# Shaping a minibinder for a Methylosinus cupredoxin domain

Our target is a cupredoxin domain-containing protein from Methylosinus.

Target sequence: MGVLLASFSRAGDERVIDIGDFAFAPSEIRVETGVRIVFVNHDDTPHNVVERKGAFRSKALDTGESFSIVFDKPGEIIYFCGLHPQMTGKVIVSARSDRRG

Starting binder sequence: PSLELPKEMAQEHLEVGLRKIRESIANGDAEKAERDVKTAYGLLGAVKPQFGLKSWEEVERFLRENFGDEFVENMLKILREGEEFVRRANA

Every structure and outcome here comes from computer prediction, with nothing measured in a lab.

## 1. V16L

We compare each variant with the reference, the best design so far, beginning with the starting binder. V16L lengthens a valine on the binder's first helix that rests against target P46 and D62.

The variant ranks lower, so we keep valine. Leucine retains both contacts and also reaches target A60 and L61. Touching more does not guarantee a better fit, and the longer side chain may crowd this spot.

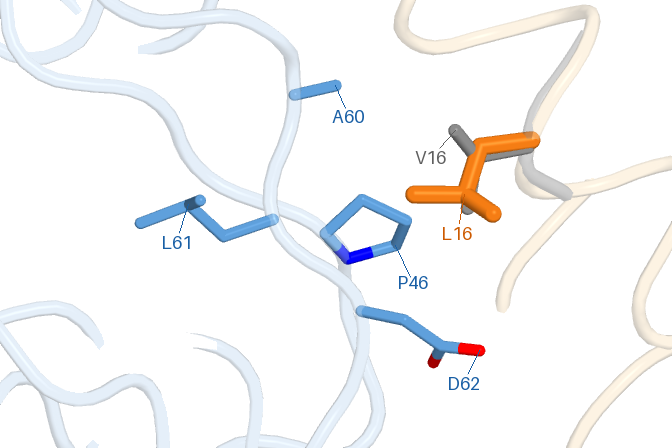
V16L beside target P46, A60, L61 and D62, with the old side chain in gray, the new one in orange and target residues in blue. In every panel, a dashed line is a polar contact in that particular model; a bond that most other predictions lack is treated as absent in the text.

## 2. L43D

On the binder's second helix, L43 lies against target P46 and L83. Here it becomes aspartate.

This ranks far lower, and the binder can no longer be placed with confidence. The likely problem is a short, charged group giving up water to sit between two nonpolar side chains.

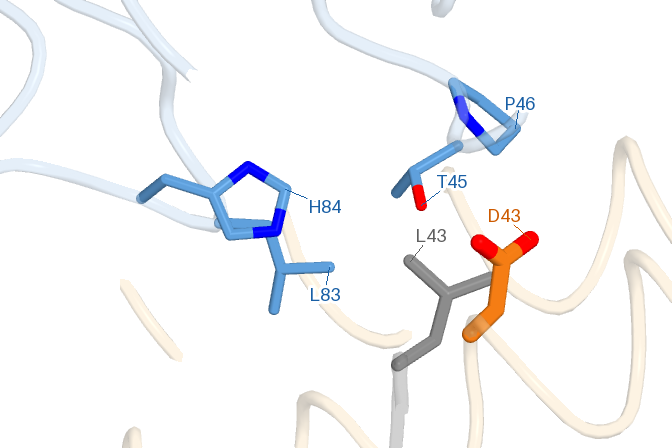
L43D with target T45, P46, L83 and H84.

## 3. H13A

Binder H13, on the first helix, nestles among target P46, H47, N48, A60 and L83. What happens if we trim it to alanine?

The design ranks far lower, with no reliable bound arrangement. The ring probably fills a space between target loops that a methyl group cannot span.

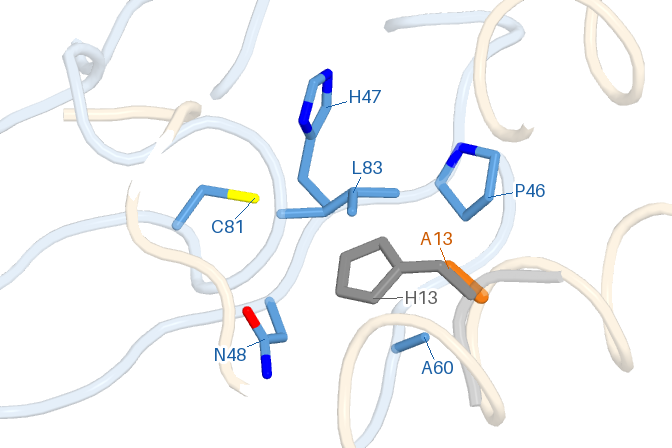
H13A overlaid on the reference pose, among target P46, H47, N48, A60, C81 and L83.

## 4. L5K

Now we put lysine in the binder's opening loop, where L5 leans on target R57.

The result ranks far lower, and its position on the target is uncertain. Bringing a positive charge near arginine while giving up leucine's nonpolar packing is a plausible cause.

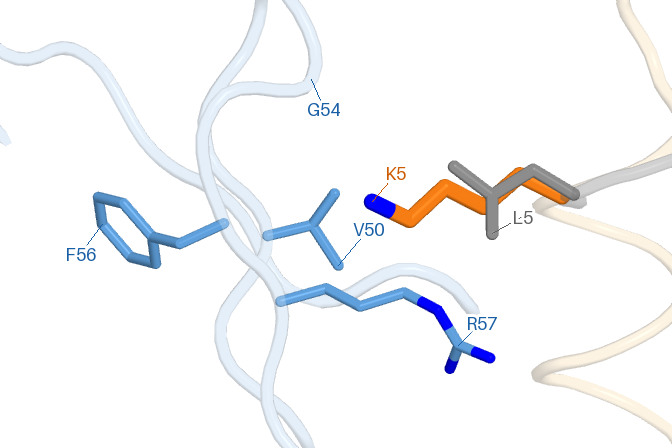
L5K overlaid on the reference pose, near target V50, G54, F56 and R57.

## 5. E12K+L43E+A46M

Three binder residues change together. E12 forms a salt bridge with target R57, L43 touches target P46 and L83, and A46 also meets L83.

Together they rank far lower, leaving no trustworthy pose. Lysine could repel the arginine, glutamate could bury a charge, and methionine could be too large. We cannot separate these effects.

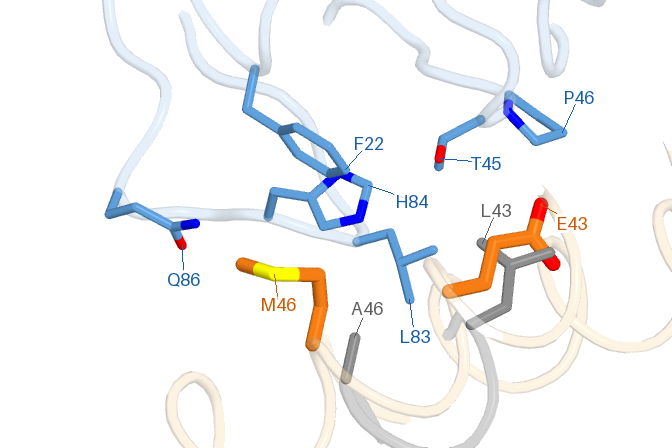
L43E+A46M with target F22, T45, P46, L83, H84 and Q86.

## 6. L79I

Next we swap leucine for isoleucine on the binder's fourth helix, where L79 has no consistent contact with the target.

The variant ranks higher and becomes our reference. I79 makes no steady contact either, so the interface contacts do not explain the gain.

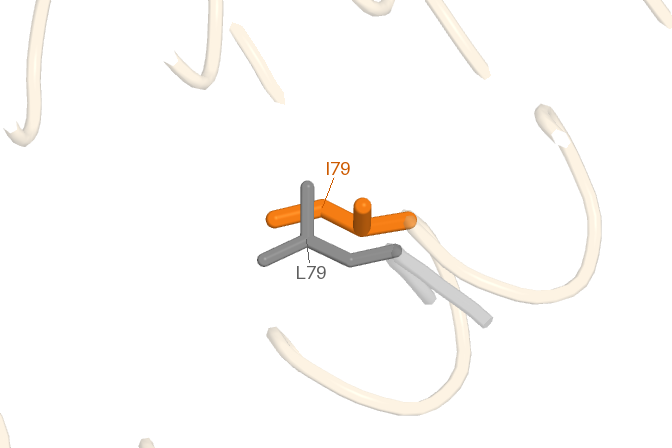
L79I, with no target residue near enough to be drawn.

## 7. H13F

We return to binder H13, among target P46, H47, N48, A60 and L83, and try phenylalanine.

It ranks higher, so the reference now carries H13F+L79I. F13 keeps those neighbors and adds target C81. A slightly larger, nonpolar ring seems to fill this site better.

Nearby, binder E12 gains a hydrogen bond to the backbone of target A60. Binder L5 trades target R57 for G82, and binder E8 loses a salt bridge with that arginine.

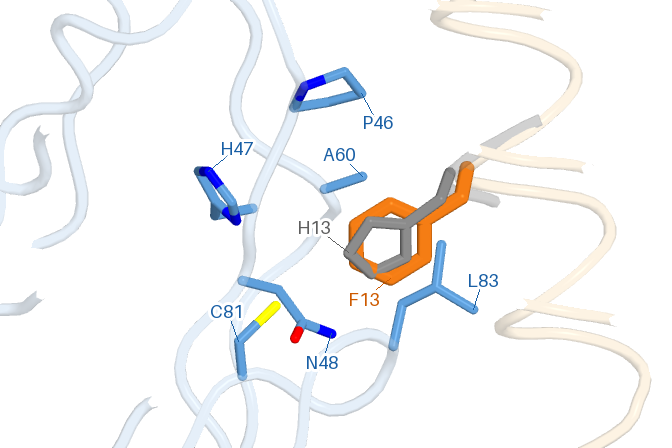
H13F among target P46, H47, N48, A60, C81 and L83.

## 8. F13H+V16H+T39N

This variant restores histidine at the binder's ring site, between target P46 and L83. It also puts histidine at binder V16, beside target P46 and D62, and asparagine at binder T39, which touches target T45.

The combination ranks far lower, with no dependable placement. It undoes a favorable change, and the polar replacement for valine may further disturb packing around target P46, but no single change is isolated.

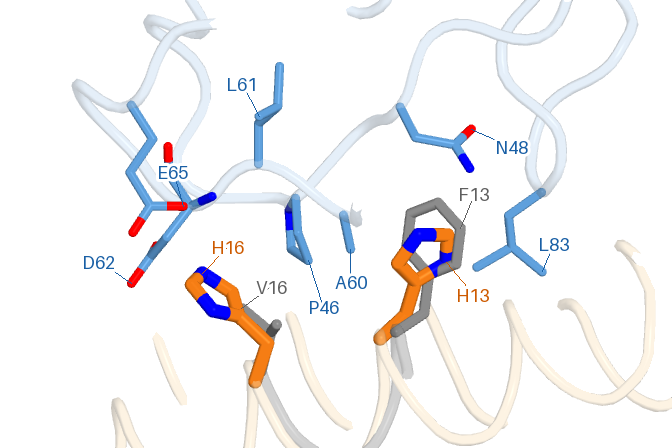
F13H+V16H overlaid on the reference pose, with target residues including P46, N48, A60, D62 and L83.

## 9. V16I+T39E+V47F

Here three binder side chains grow. V16 sits against target P46 and D62, T39 meets target T45, and V47, on the second helix, only grazes target L83.

This design ranks far lower, even though each new residue finds a partner. I16 adds target A60, E39 hydrogen-bonds to target T45, and F47 settles on target L83. Meanwhile binder M9 loses target V50 and G82, and binder F13 loses target C81. Perhaps the combined bulk shifts the first helix out of its seat.

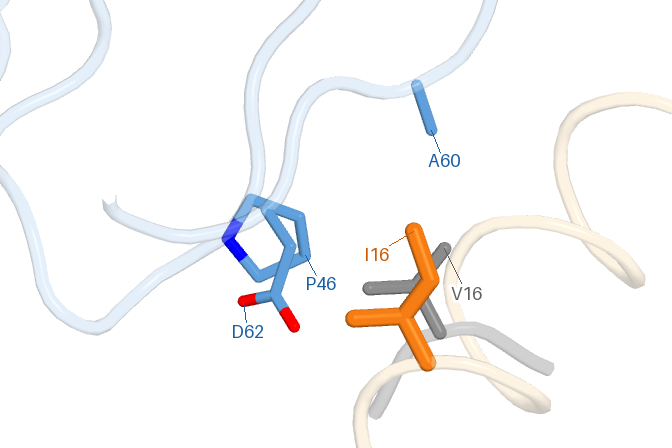
V16I with target P46, A60 and D62.

## 10. P6V+F13Y+V16P

Binder P6, a loop residue with no steady target partner, becomes valine. Binder F13, between target P46 and L83, gains a hydroxyl, and binder V16, beside target P46 and D62, becomes proline.

The variant ranks far lower, and no convincing complex emerges. Proline inside a helix is a natural suspect because it cannot donate a backbone hydrogen bond. Burying tyrosine's hydroxyl or altering the loop could also contribute.

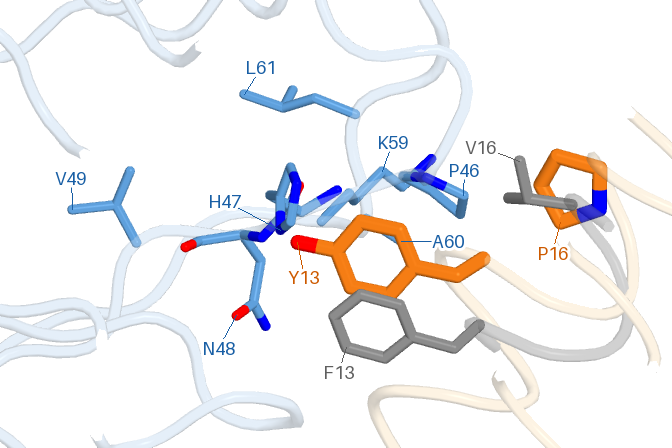
F13Y+V16P overlaid on the reference pose, with target residues including P46, H47, N48 and A60.

## 11. F13H+T39V+R61K

Again histidine replaces binder F13 between target P46 and L83. This time valine replaces binder T39, next to target T45, and lysine replaces binder R61, a third-helix residue with no regular target contact.

The set ranks lower. H13 lacks phenylalanine's contacts with target H47 and C81, and binder E12 loses its hydrogen bond to target A60. V39 adds target D44, binder V16 picks up target A60, and K61 stays unengaged. Losing phenylalanine is the likeliest cost, given variant 7.

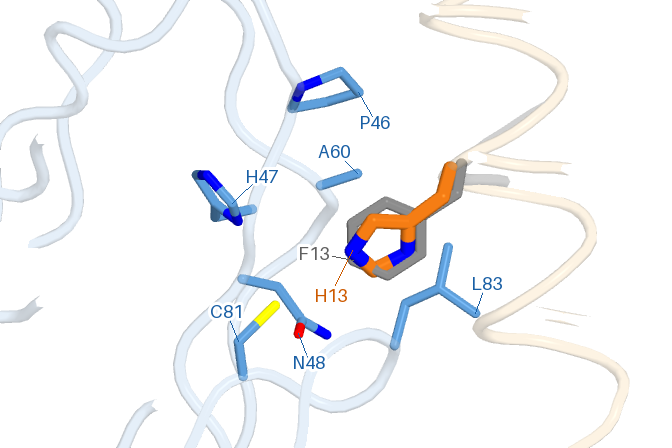
F13H among target P46, H47, N48, A60, C81 and L83.

## 12. L43Q

What about glutamine at binder L43, the leucine against target P46 and L83?

It ranks far lower. Q43 still touches target L83 but lets go of P46, which binder K20 now contacts. Since glutamine is neutral, charge alone seems insufficient to explain this position's sensitivity. The site appears to want a nonpolar side chain.

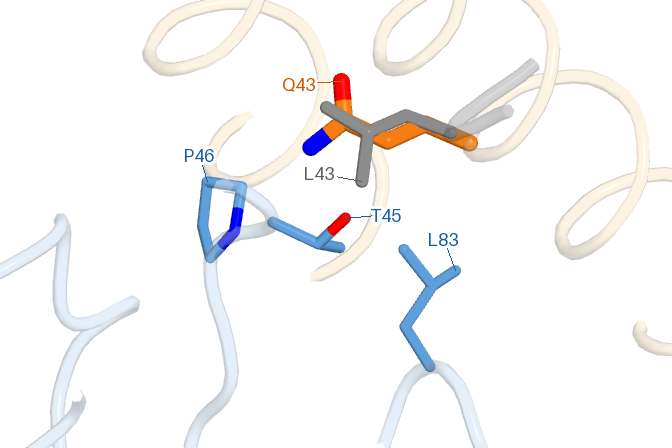
L43Q with target T45, P46 and L83.

## 13. A46S

A turn along the second helix, binder A46 touches target L83. Serine adds a hydroxyl here.

The ranking is essentially unchanged, and we keep alanine. S46 preserves the contact and makes a hydrogen bond to target H84. That bond may only repay the cost of taking the hydroxyl out of water.

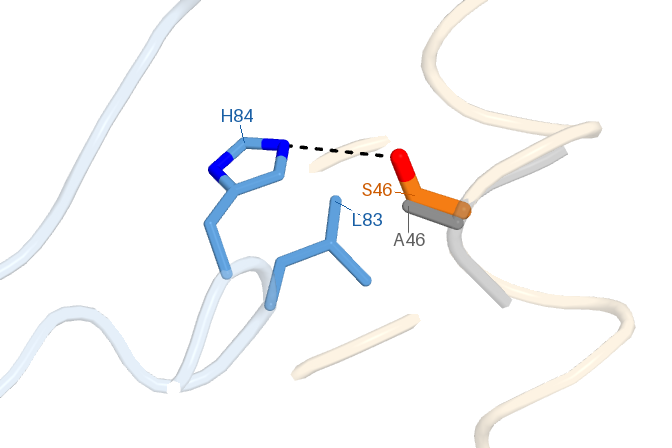
A46S beside target L83 and H84.

## 14. R19D

Binder R19, on the first helix, makes a salt bridge with target D62. Aspartate reverses its charge.

The reversal ranks lower. D19 has no lasting target contact, and binder L43 loses touch with target L83. Replacing an attraction with a possible repulsion probably accounts for the drop.

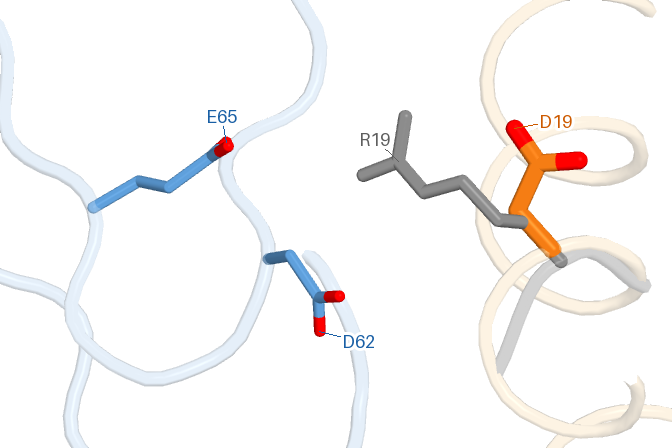
R19D with target D62 and E65.

## 15. L3V+R19N+R35Y

Now we shorten binder L3, which rests on target F80, and replace two binder arginines. R19 pairs with target D62, and R35, on the second helix, pairs with target D44.

This variant ranks lower. Both salt bridges disappear: N19 has no steady partner, and Y35 simply lies against target D44. V3 keeps target F80 and adds R52, K53 and G54. Elsewhere, binder L5 and P6 gain contacts, M9 swaps one, and E12 and L43 lose some. The lost charge pairs may outweigh the extra loop contacts, though the changes are not tested separately.

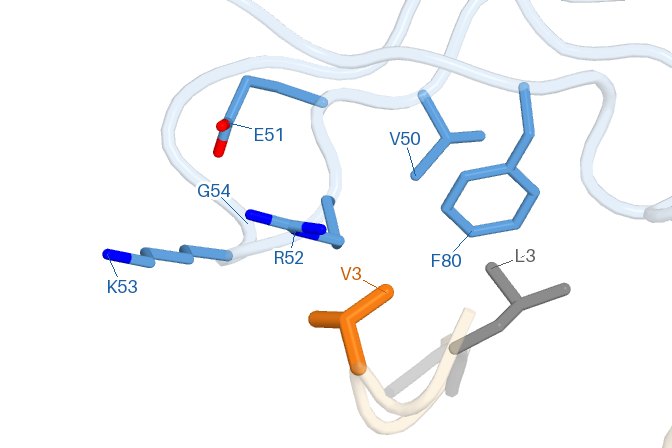
L3V, with the reference binder overlaid on the new pose, near target V50, E51, R52, K53, G54 and F80.

## 16. T39V+V47I+Q50L

These changes all lie on the binder's second helix. T39 touches target T45, V47 just brushes target L83, and Q50 rests on target P85.

The trio ranks higher and joins the reference. V39 contacts target D44 and T45, I47 sits against target L83, and L50 spans target L83 and P85. Binder L5 and P6 gain target F80 and R57 respectively, while binder M9 loses target V50 and binder L43 loses target L83.

A more nonpolar helix face plausibly suits this patch, but the credit belongs to the group. Remember that T39V also appears in a lower-ranking combination.

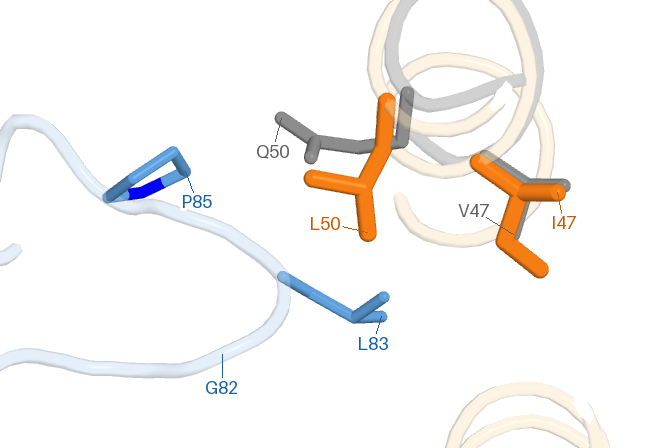
V47I+Q50L with target G82, L83 and P85.

## 17. V16I

On this new reference, we try isoleucine alone at binder V16, still against target P46 and D62.

It ranks about the same, so valine stays. I16 adds target A60 without reaching L61 as leucine does. The site may prefer a side chain branched near the backbone, as valine and isoleucine are. This also suggests that V16I is not the main problem in variant 9, although the references differ.

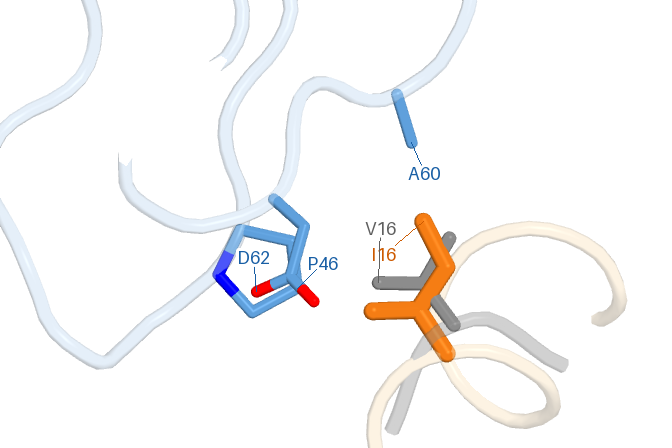
V16I beside target P46, A60 and D62.

## What this target wants

The best design is variant 16, carrying H13F+T39V+V47I+Q50L+L79I. It ranks far higher than the start, and its interface is predicted with confidence.

Final binder sequence: PSLELPKEMAQEFLEVGLRKIRESIANGDAEKAERDVKVAYGLLGAIKPLFGLKSWEEVERFLRENFGDEFVENMLKIIREGEEFVRRANA

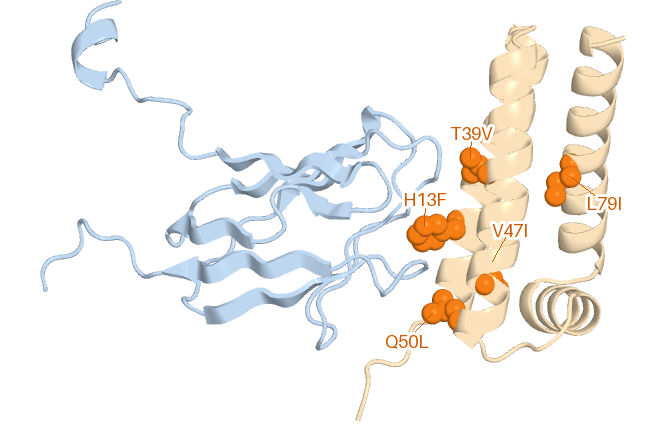
The whole final complex, with the target in pale blue, the binder in pale orange and side chains that differ from the start as orange spheres.

The predictions favor a nonpolar center over target P46 and L83. On the binder, that means phenylalanine at 13, leucine at 43, valine or isoleucine at 16, and a small residue at 46. Binder V39, I47 and L50, favored as a set, extend the packing from target D44 and T45 across to L83 and P85. Binder L3, L5 and M9 cover the neighboring surface around target F80 and G82. Binder I79 is favored for reasons the contacts do not reveal.

Around that center, the predictions favor complementary charges: binder E12 against target R57, binder R19 and K20 against target D62, and binder R35 against target D44. Of these, only R19 is tested alone.

On the binder, they argue against removing the ring at 13, putting a polar side chain at 43, placing lysine at 5 or leucine at 16, and reversing the charge at 19. Extra contacts alone are not enough: the favored designs keep the nonpolar center snug and the surrounding charges paired.